# Fitting a nanobody to an acidic helical face

How does a binder bury greasy side chains on a surface crowded with carboxylates? That is the problem posed by the target, a carrier domain-containing protein whose site mixes exposed aliphatic residues with glutamates and aspartates, mostly on helices. The structures here are computed, and every effect on binding is a judgment of a modelled interface, not a measurement.

Target sequence: MRDRIKDIVFQALKELNAELEINIFDELSENTAIYENLESINLLDLIVEIEDLLQKEFGKYIQIADENSMNVEQTIFKTIASTIDGILEKVS

Starting nanobody: QVQLVESGGGLVQVGGSLRLSCVVSGSVTSLPYVGWYRQAPGKRREMVADIRHSGKLNYAGSVKGRFTISRDNAKKTSYLQMNNVKPEDTGVYYCRLLTFGNYWGQGTQVTVSS

Folding the sequences together gives this model.
């Protein structure tokens, strides 16, 4: 399960790189920072891309956007690792 | 306060067309993300189409080539043009605004009949 979610998060970040014509996420590890490297509006696009990929993988819509997503202290999107673990909790 | 109101739903024959509207009101200055989702009876909600902040348009494979999403920022309105509708398009259609908050409309029923 965690590996499937990791692949989704990696794919979403690579799609975002291509969409924004940036290279921030060319080299990915679980320690890679997400929140601090993205403008708020681009984080919203990442969140929706992840939700779309989750729907393709699991056959159902799973909302990962919530009231804490844009809160620097509460967001699951601090790093790739925290994002994977936050999503894993929502799909389990 | 942000409110989303869908309209334009109803009964449509197979192969027909229908245009859905979503009017956004309240303290919103722009529509950075707008999406249309649907939920058929006994199924979970699924994405149908959306417009990303980047301007990218995305469609579910089941509606690609038949549905067109658009928006009019001056009117704070999104549209979903549904062409060549099929029985599997039956369901409640919801619009979604994702900004610093996540907002859903109340839904509008679309029923495709033969």
């Amino acid at each position: 399960m965690r590996d499937r979610i990791k692949d989704i998060v990696f794919q979403a970040l690579k799609e975002l790189n291509a969409e924004l014509e940036i290279n921030i996420f060319d080299e990915l590890s679980e320690n890679t920072a997400i929140y601090e490297n993205l403008e708020s509006i681009n984080l919203l696009d990442l969140i929706v891309e992840i939700e779309d990929l989750l729907q393709k993988e699991f056959g159902k819509y799973i909302q990962i956007a919530d009231e804490n997503s844009m809160n620097v202290e509460q967001t699951i999107f601090k790093t790739i690792a925290s994002t994977i673990d936050g999503i894993l909790e929502k799909v389990s | 306060q942000v409110q989303l109101v869908e309209s334009g739903g109803g009964l449509v024959q197979v192969g027909g067309s229908l245009r859905l509207s979503c009017v956004v009101s309240g303290s919103v200055t722009s529509l950075p993300y707008v999406g249309w989702y649907r939920q058929a009876p006994g199924k979970r909600r699924e994405m149908v189409a959306d417009i990303r902040h980047s301007g990218k348009l995305n469609y579910a494979g089941s509606v690609k080539g038949r549905f067109t999403i658009s928006r009019d920022n001056a009117k704070k309105t999104s549209y979903l043009q549904m062409n060549n509708v099929k029985p599997e398009d039956t369901g409640v259609y919801y619009c979604r605004l994702l900004t610093f908050g996540n907002y859903w409309g109340q839904g509008t029923q679309v029923t495709v009949s033969s």

Numbering runs sequentially along each chain, without an antibody scheme. Each candidate is made from, and compared with, the best design so far, the current lead.

## Y33I

The binder's Tyr33, in CDR1, rests against target Val48. Carrying Y33I, the binder forms a far stronger predicted interaction, and this candidate becomes the current lead. Ile33 keeps Val48 and adds target Leu44 and Asp45, while binder Lys56 gains a salt bridge to target Glu49. A compact, branched side chain probably fits this helix better than a long, flat ring.

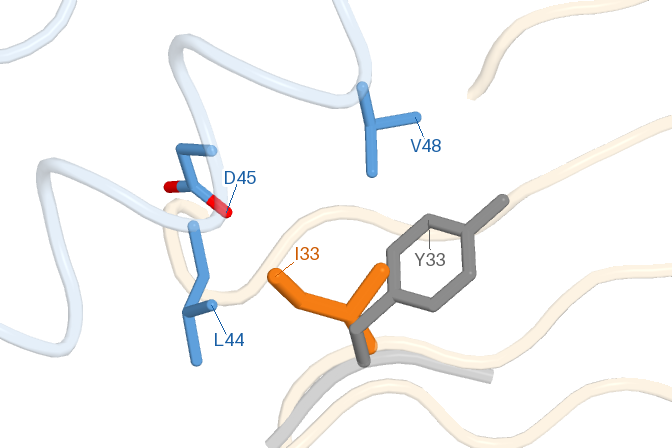
Y33I beside target Leu44, Asp45 and Val48, with the old side chain gray, the new one orange and the target's residues blue. Throughout, dashed lines are the polar contacts of just the one model drawn; the text counts only contacts that most of the models share.

## K56L

In CDR2, binder Lys56 forms salt bridges with target Glu15, Glu19 and Glu49. Adding K56L should make binding weaker, so lysine stays. Leucine only grazes Glu19, and the likely cost is leaving this acidic cluster without a countercharge.

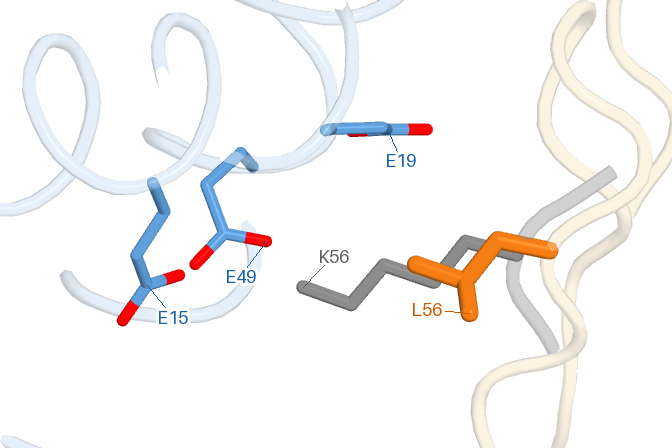
K56L with target Glu15, Glu19 and Glu49.

## K56R

Let's talk about K56R, which replaces the same glutamate-bound lysine. It makes no appreciable difference to predicted binding, and the current lead stands. Arginine makes the same salt bridges, suggesting that positive charge matters more here than the group carrying it.

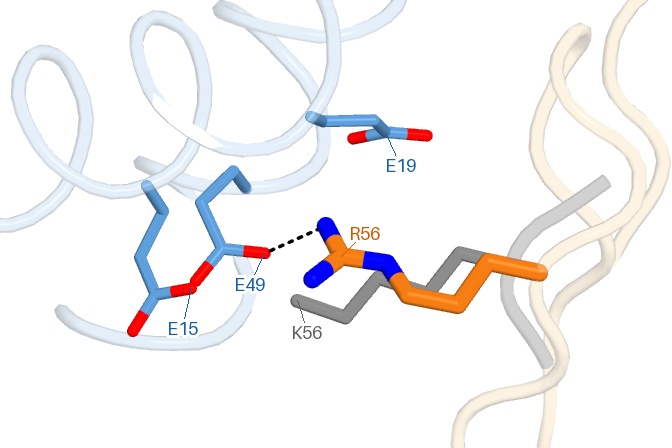
K56R with target Glu15, Glu19 and Glu49.

## H53G and R96P

Binder His53, in CDR2, contacts target Ile41 and makes a backbone hydrogen bond to Asp45. Binder Arg96, in CDR3, pairs with target Glu51 and hydrogen-bonds to Tyr61. Binding-wise, the double variant is predicted to be severely impaired, and is dropped. It cannot be placed reliably on the target. Lost side-chain contacts or a backbone disturbed by glycine or proline could be responsible.

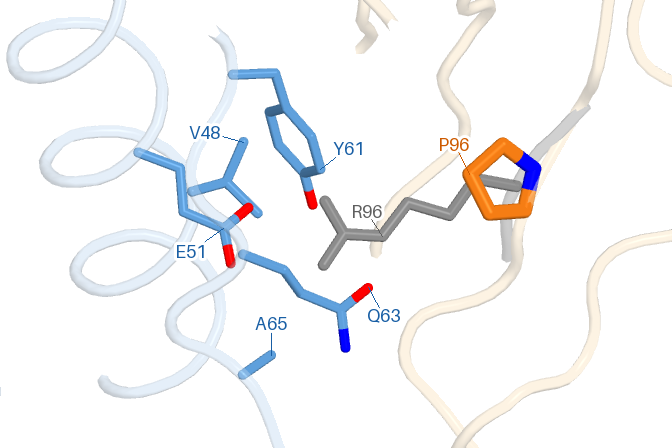
R96P laid onto the earlier design's pose, with target Val48, Glu51, Tyr61, Gln63 and Ala65.

## S54M and L98M

The binder's CDR2 Ser54 hydrogen-bonds to target Glu19 and, through backbone, to Asp45; its CDR3 Leu98 lies against target Leu44 and Ala65. With both replacements, the modelled interaction is stronger, and both enter the current lead.

Met54 gives up those hydrogen bonds and only brushes Asp45, whereas Met98 keeps leucine's partners and also reaches target Val48. Binder Ile33 shifts from Val48 toward Ile41. Flexible methionine may cover the hydrophobic patch better, though the replacements' contributions are not separated.

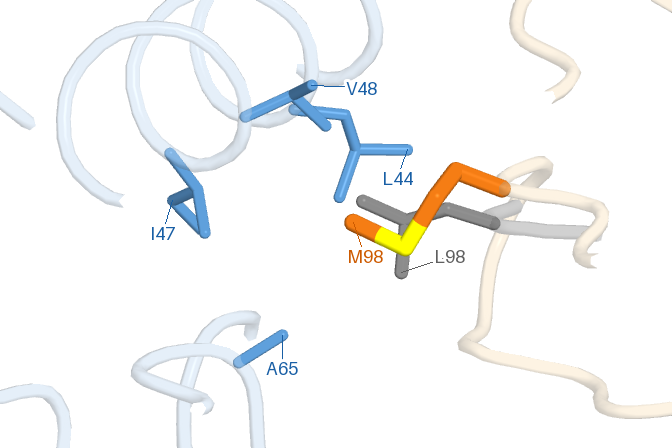
L98M with target Leu44, Ile47, Val48 and Ala65.

## I33Y

Binder Ile33 now sits against target Ile41, Leu44 and Asp45. Restoring tyrosine should make binding much weaker, so isoleucine stays. The ring trades those partners for Val48, and neighboring binder His53 loses its backbone hydrogen bond to Asp45, engaging it differently. The misfit appears to spread into CDR2.

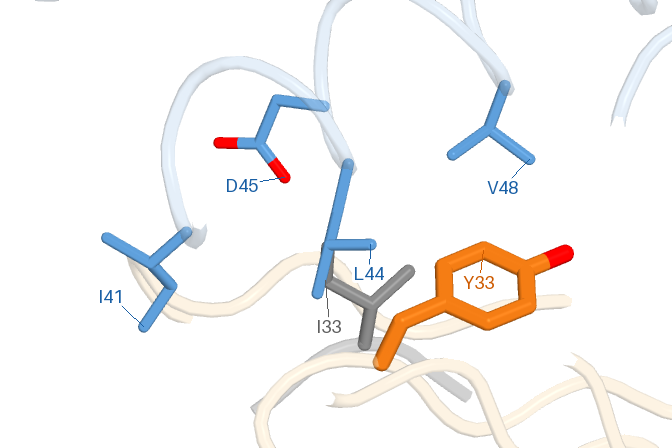
I33Y with target Ile41, Leu44, Asp45 and Val48.

## P32L

Next door in CDR1, binder Pro32 leans on target Ile41. P32L is predicted to hurt binding badly and is not kept. Leucine still contacts Ile41, but binder Ile33 no longer does, and binder Lys56 loses target Glu49. Proline's rigid ring probably holds the loop in a useful shape.

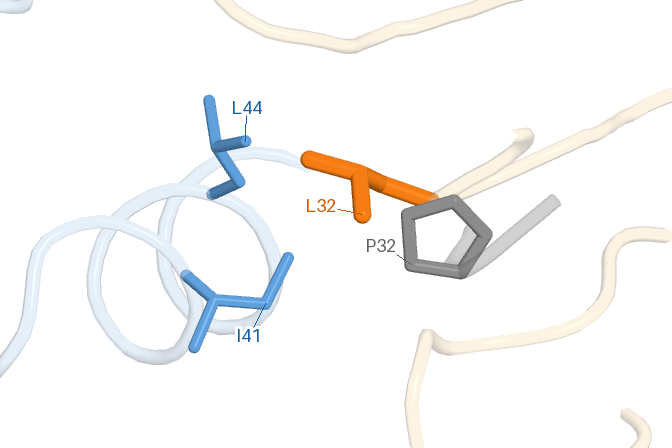
P32L with target Ile41 and Leu44.

## R52I and T99V

Binder Arg52, in CDR2, lies along target Val48 and Glu49 and forms salt bridges with Glu49 and Asp52. Binder Thr99, in CDR3, skims target Leu44. Predicted binding is essentially unchanged in this variant, and neither replacement is adopted.

Ile52 contacts Asp45, Val48 and Glu49, while Val99 remains peripheral. Binder Met54 gains target Leu20, and binder Asn58 hydrogen-bonds to Glu49. These contacts may offset the lost salt bridges.

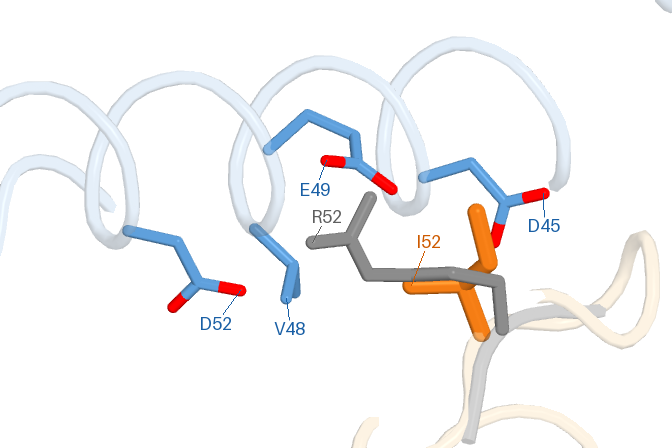
R52I with target Asp45, Val48, Glu49 and Asp52.

## D50I and M98W

The binder's CDR2 Asp50 sits close to a like charge, target Asp52, and its Met98 covers target Leu44, Val48 and Ala65. Carrying D50I and M98W, the binder forms a far weaker computed interaction, and the candidate is discarded.

Both new side chains meet Val48, but Trp98 loses Leu44 and Ala65, and binder Arg52 gives up target Asp52 for other carboxylates. Crowding by the indole could outweigh any relief from repulsion, or Asp50 may help position Arg52.

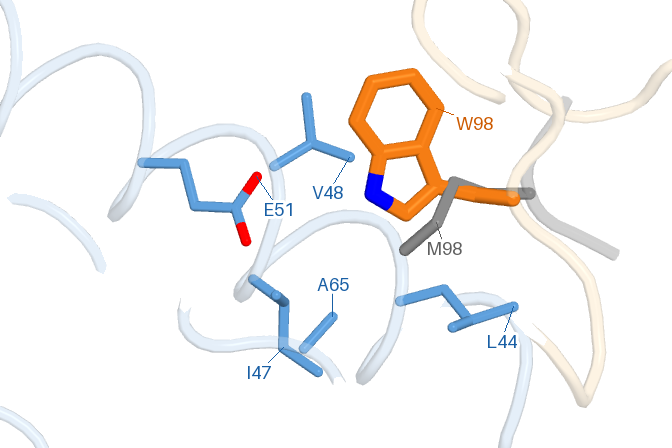
M98W with target Leu44, Ile47, Val48, Glu51 and Ala65.

## R96T

Binder Arg96 ties CDR3 to target Glu51 and Tyr61. R96T should make binding much weaker, so arginine remains. Threonine finds no lasting partner, binder Met98 loses target Leu44, and framework Trp104 loses its hydrogen bond to target Gln63. New hydrophobic contacts from binder Phe100 do not make up the difference. Arginine's reach and charge seem to anchor the loop, which may also explain the earlier proline result.

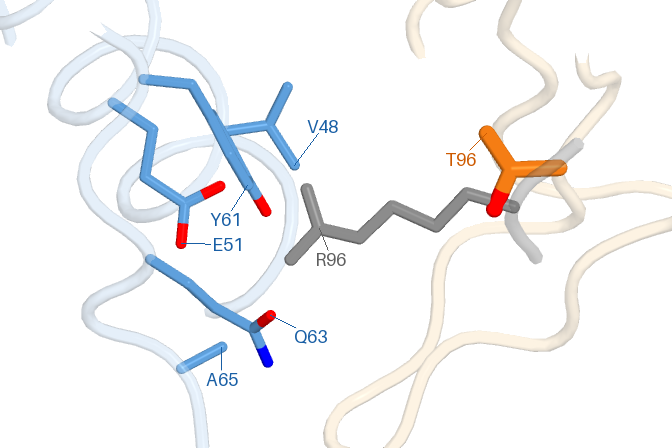
R96T with target Val48, Glu51, Tyr61, Gln63 and Ala65.

## R52Y and N102F

Binder Arg52 pairs with target Glu49 and Asp52, and CDR3 Asn102 rests on target Ala65. Making both aromatic hurts predicted binding, and the current lead stands.

Tyr52 substitutes hydrogen bonds for the salt bridges, and Phe102 spreads over target Leu44, Ala65 and Asp66. However, binder Ile33 loses target Ile41, and binder Trp104 its bond to target Gln63. Either ring may be nudging the binder out of register.

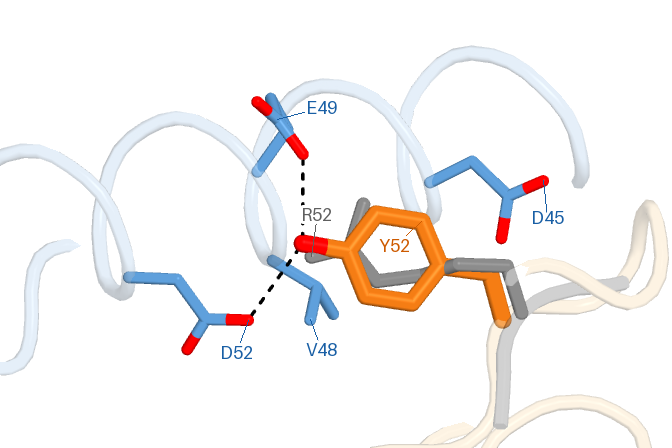
R52Y with target Asp45, Val48, Glu49 and Asp52.

## T99I and F100E

In CDR3, binder Thr99 and Phe100 make only glancing contact with target Leu44. The T99I/F100E variant shows improved predicted binding and becomes the current lead. Ile99 brushes target Ile41 and Leu44, Glu100 brushes Leu44 and Met70, and binder Lys56 loses target Glu49. These contacts do not explain the gain, and neither replacement can be credited alone.

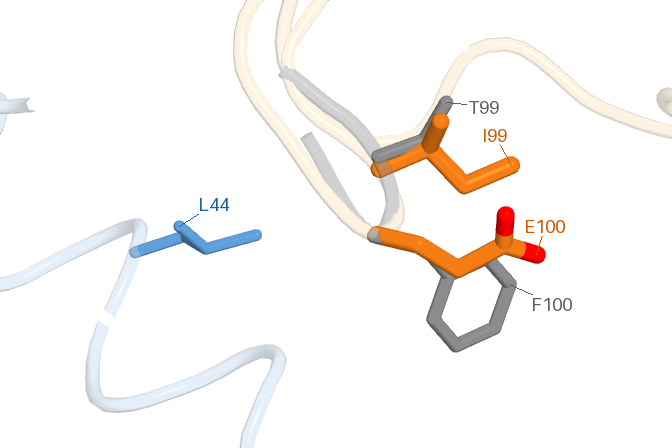
F100E and T99I beside target Leu44.

## I33Y and M98L

Binder Ile33 contacts target Ile41, Leu44 and Asp45, while binder Met98 contacts Leu44 and Val48. With both starting residues restored, the modelled interaction is far weaker, and neither is kept. Tyr33 returns to Val48, Leu98 exchanges Val48 for Ala65, and binder Pro32 loses Ile41. Since I33Y alone was already very costly, this says little about position 98.

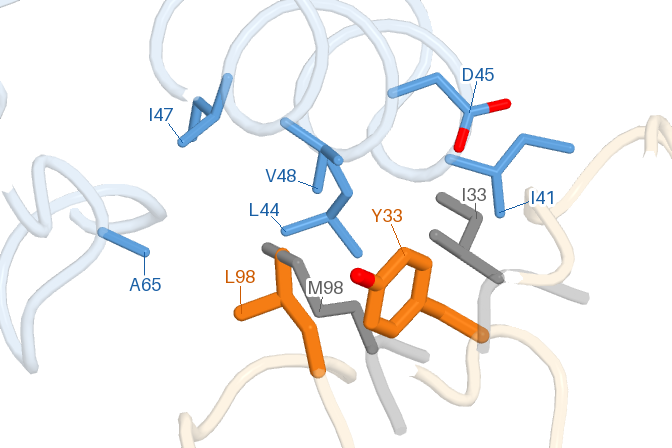
M98L and I33Y with target Ile41, Leu44, Asp45, Ile47, Val48 and Ala65.

## R52D and E100V

Binder Arg52 bridges target Glu49 and Asp52, while binder Glu100 skirts target Leu44 and Met70. Adding R52D and E100V should greatly weaken binding, and the pair is dropped. No dependable bound arrangement emerges. Neutral isoleucine was tolerated at binder position 52, so repulsion from the new carboxylate is a likelier cause than lost salt bridges, although E100V may contribute.

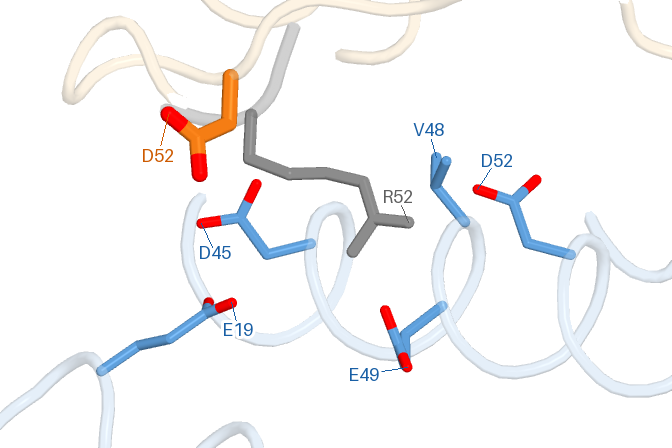
R52D laid onto the earlier design's pose, with target Glu19, Asp45, Val48, Glu49 and Asp52.

## I99L

Consider I99L, where the binder's isoleucine lightly touches target Ile41 and Leu44. It leaves predicted binding about the same, and Ile99 stays. Leucine just grazes Leu44, so branching probably matters little at this edge.

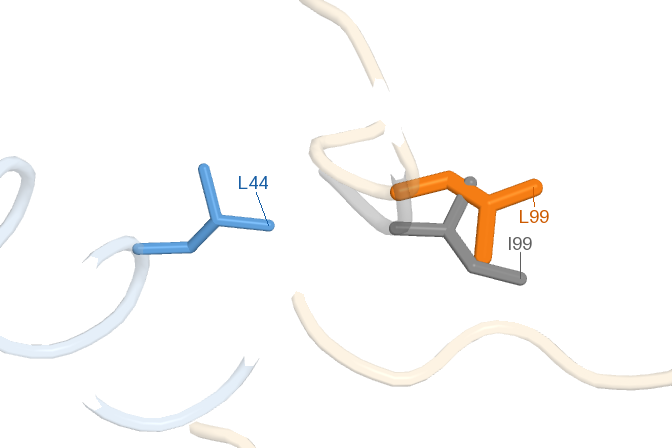
I99L beside target Leu44.

## I33Y with Ile99 and Glu100

This candidate replaces only binder Ile33, still seated on target Ile41, Leu44 and Asp45. The variant's predicted binding is severely impaired, so isoleucine is retained. Tyrosine again settles on Val48, and binder Lys56 loses target Glu15. The preference for isoleucine appears to survive the changes in CDR3.

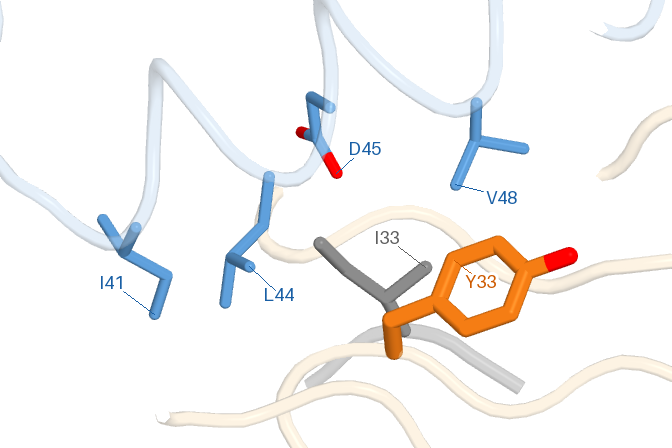
I33Y with target Ile41, Leu44, Asp45 and Val48.

## H53W and N102S

Binder His53 contacts target Ile41 and makes a backbone hydrogen bond to Asp45; binder Asn102 meets target Ala65. Carrying H53W and N102S, the binder forms a weaker predicted interaction, and the current lead stands. Trp53 reproduces histidine's contacts, while Ser102 scarcely reaches target Gln63 and Ala65. Either unproductive bulk at 53 or looser packing at 102 could be the cost.

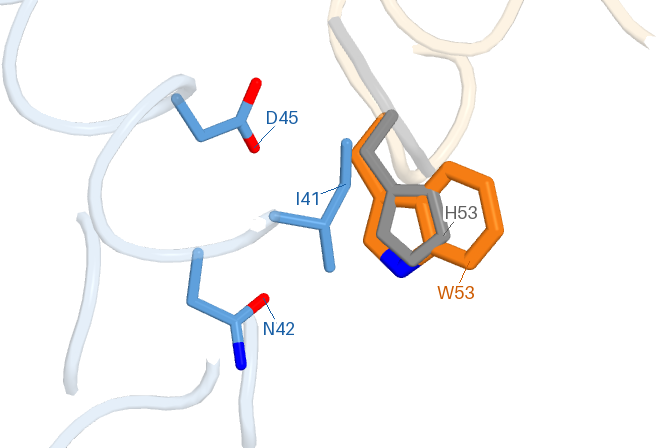
H53W with target Ile41, Asn42 and Asp45.

## R52K

Binder Arg52 lies across target Val48, its charge paired with Glu49 and Asp52. R52K should make binding little different, and arginine stays. Lysine preserves these contacts, presumably because it too offers a hydrocarbon stem with a positive tip.

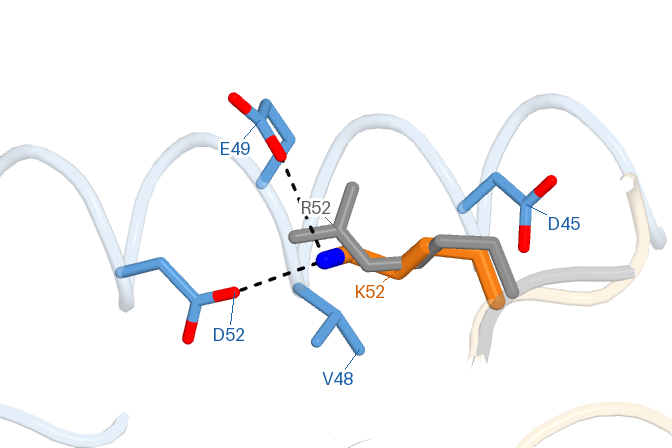
R52K with target Asp45, Val48, Glu49 and Asp52.

## D50E

Now take D50E, at the binder carboxylate facing target Asp52. It hurts predicted binding and is not adopted. The like charges remain close, framework Met47 loses contact with Asp52, and binder Lys56 loses target Glu15. The longer side chain may add crowding without relieving repulsion.

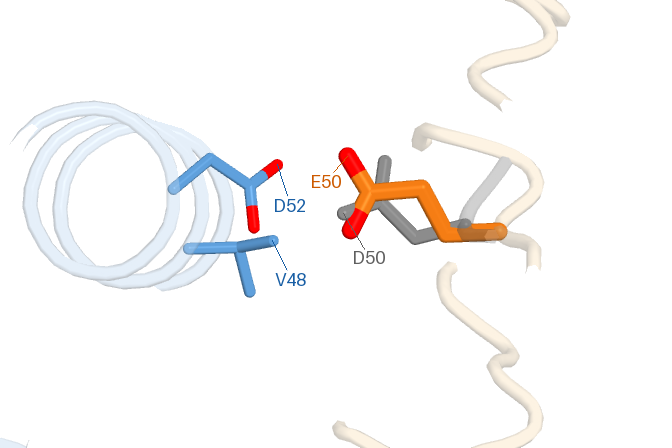
D50E with target Val48 and Asp52.

## What this target wants from a binder

The best design carries Y33I, S54M, L98M, T99I and F100E. Its interface is modelled with confidence, and its predicted binding is far better than the starting nanobody's.

Final sequence: QVQLVESGGGLVQVGGSLRLSCVVSGSVTSLPIVGWYRQAPGKRREMVADIRHMGKLNYAGSVKGRFTISRDNAKKTSYLQMNNVKPEDTGVYYCRLMIEGNYWGQGTQVTVSS

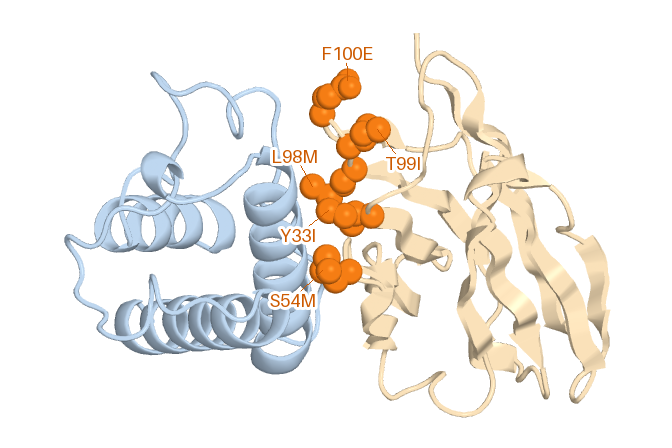
The final complex, with the target pale blue, the binder pale orange and side chains that differ from the start as orange spheres.

The predictions favor compact or flexible nonpolar side chains over the target's Ile41, Leu44 and Val48. In the binder, that means isoleucine at 33, proline at 32 and, less certainly, methionine at 98. Around this patch they favor positive charge: Arg96 for target Glu51 and Tyr61, and lysine or arginine at 56 for the cluster around target Glu15. Binder position 52 accepts arginine or lysine, and isoleucine when paired with T99V.

The binder's His53 holds target Ile41 and Asp45, while its framework Tyr37, Arg45 and Trp104 gather around target Tyr61, though only His53 was varied, and never alone. Binder positions 54, 99 and 100 lie at the margins, where contacts are a poor guide.

The predictions most clearly disfavor tyrosine at binder position 33, leucine at 32 or 56, removing Arg96 and lengthening Asp50. Paired replacements also suggest avoiding an acid at 52 and large rings at 52, 53, 98 or 102.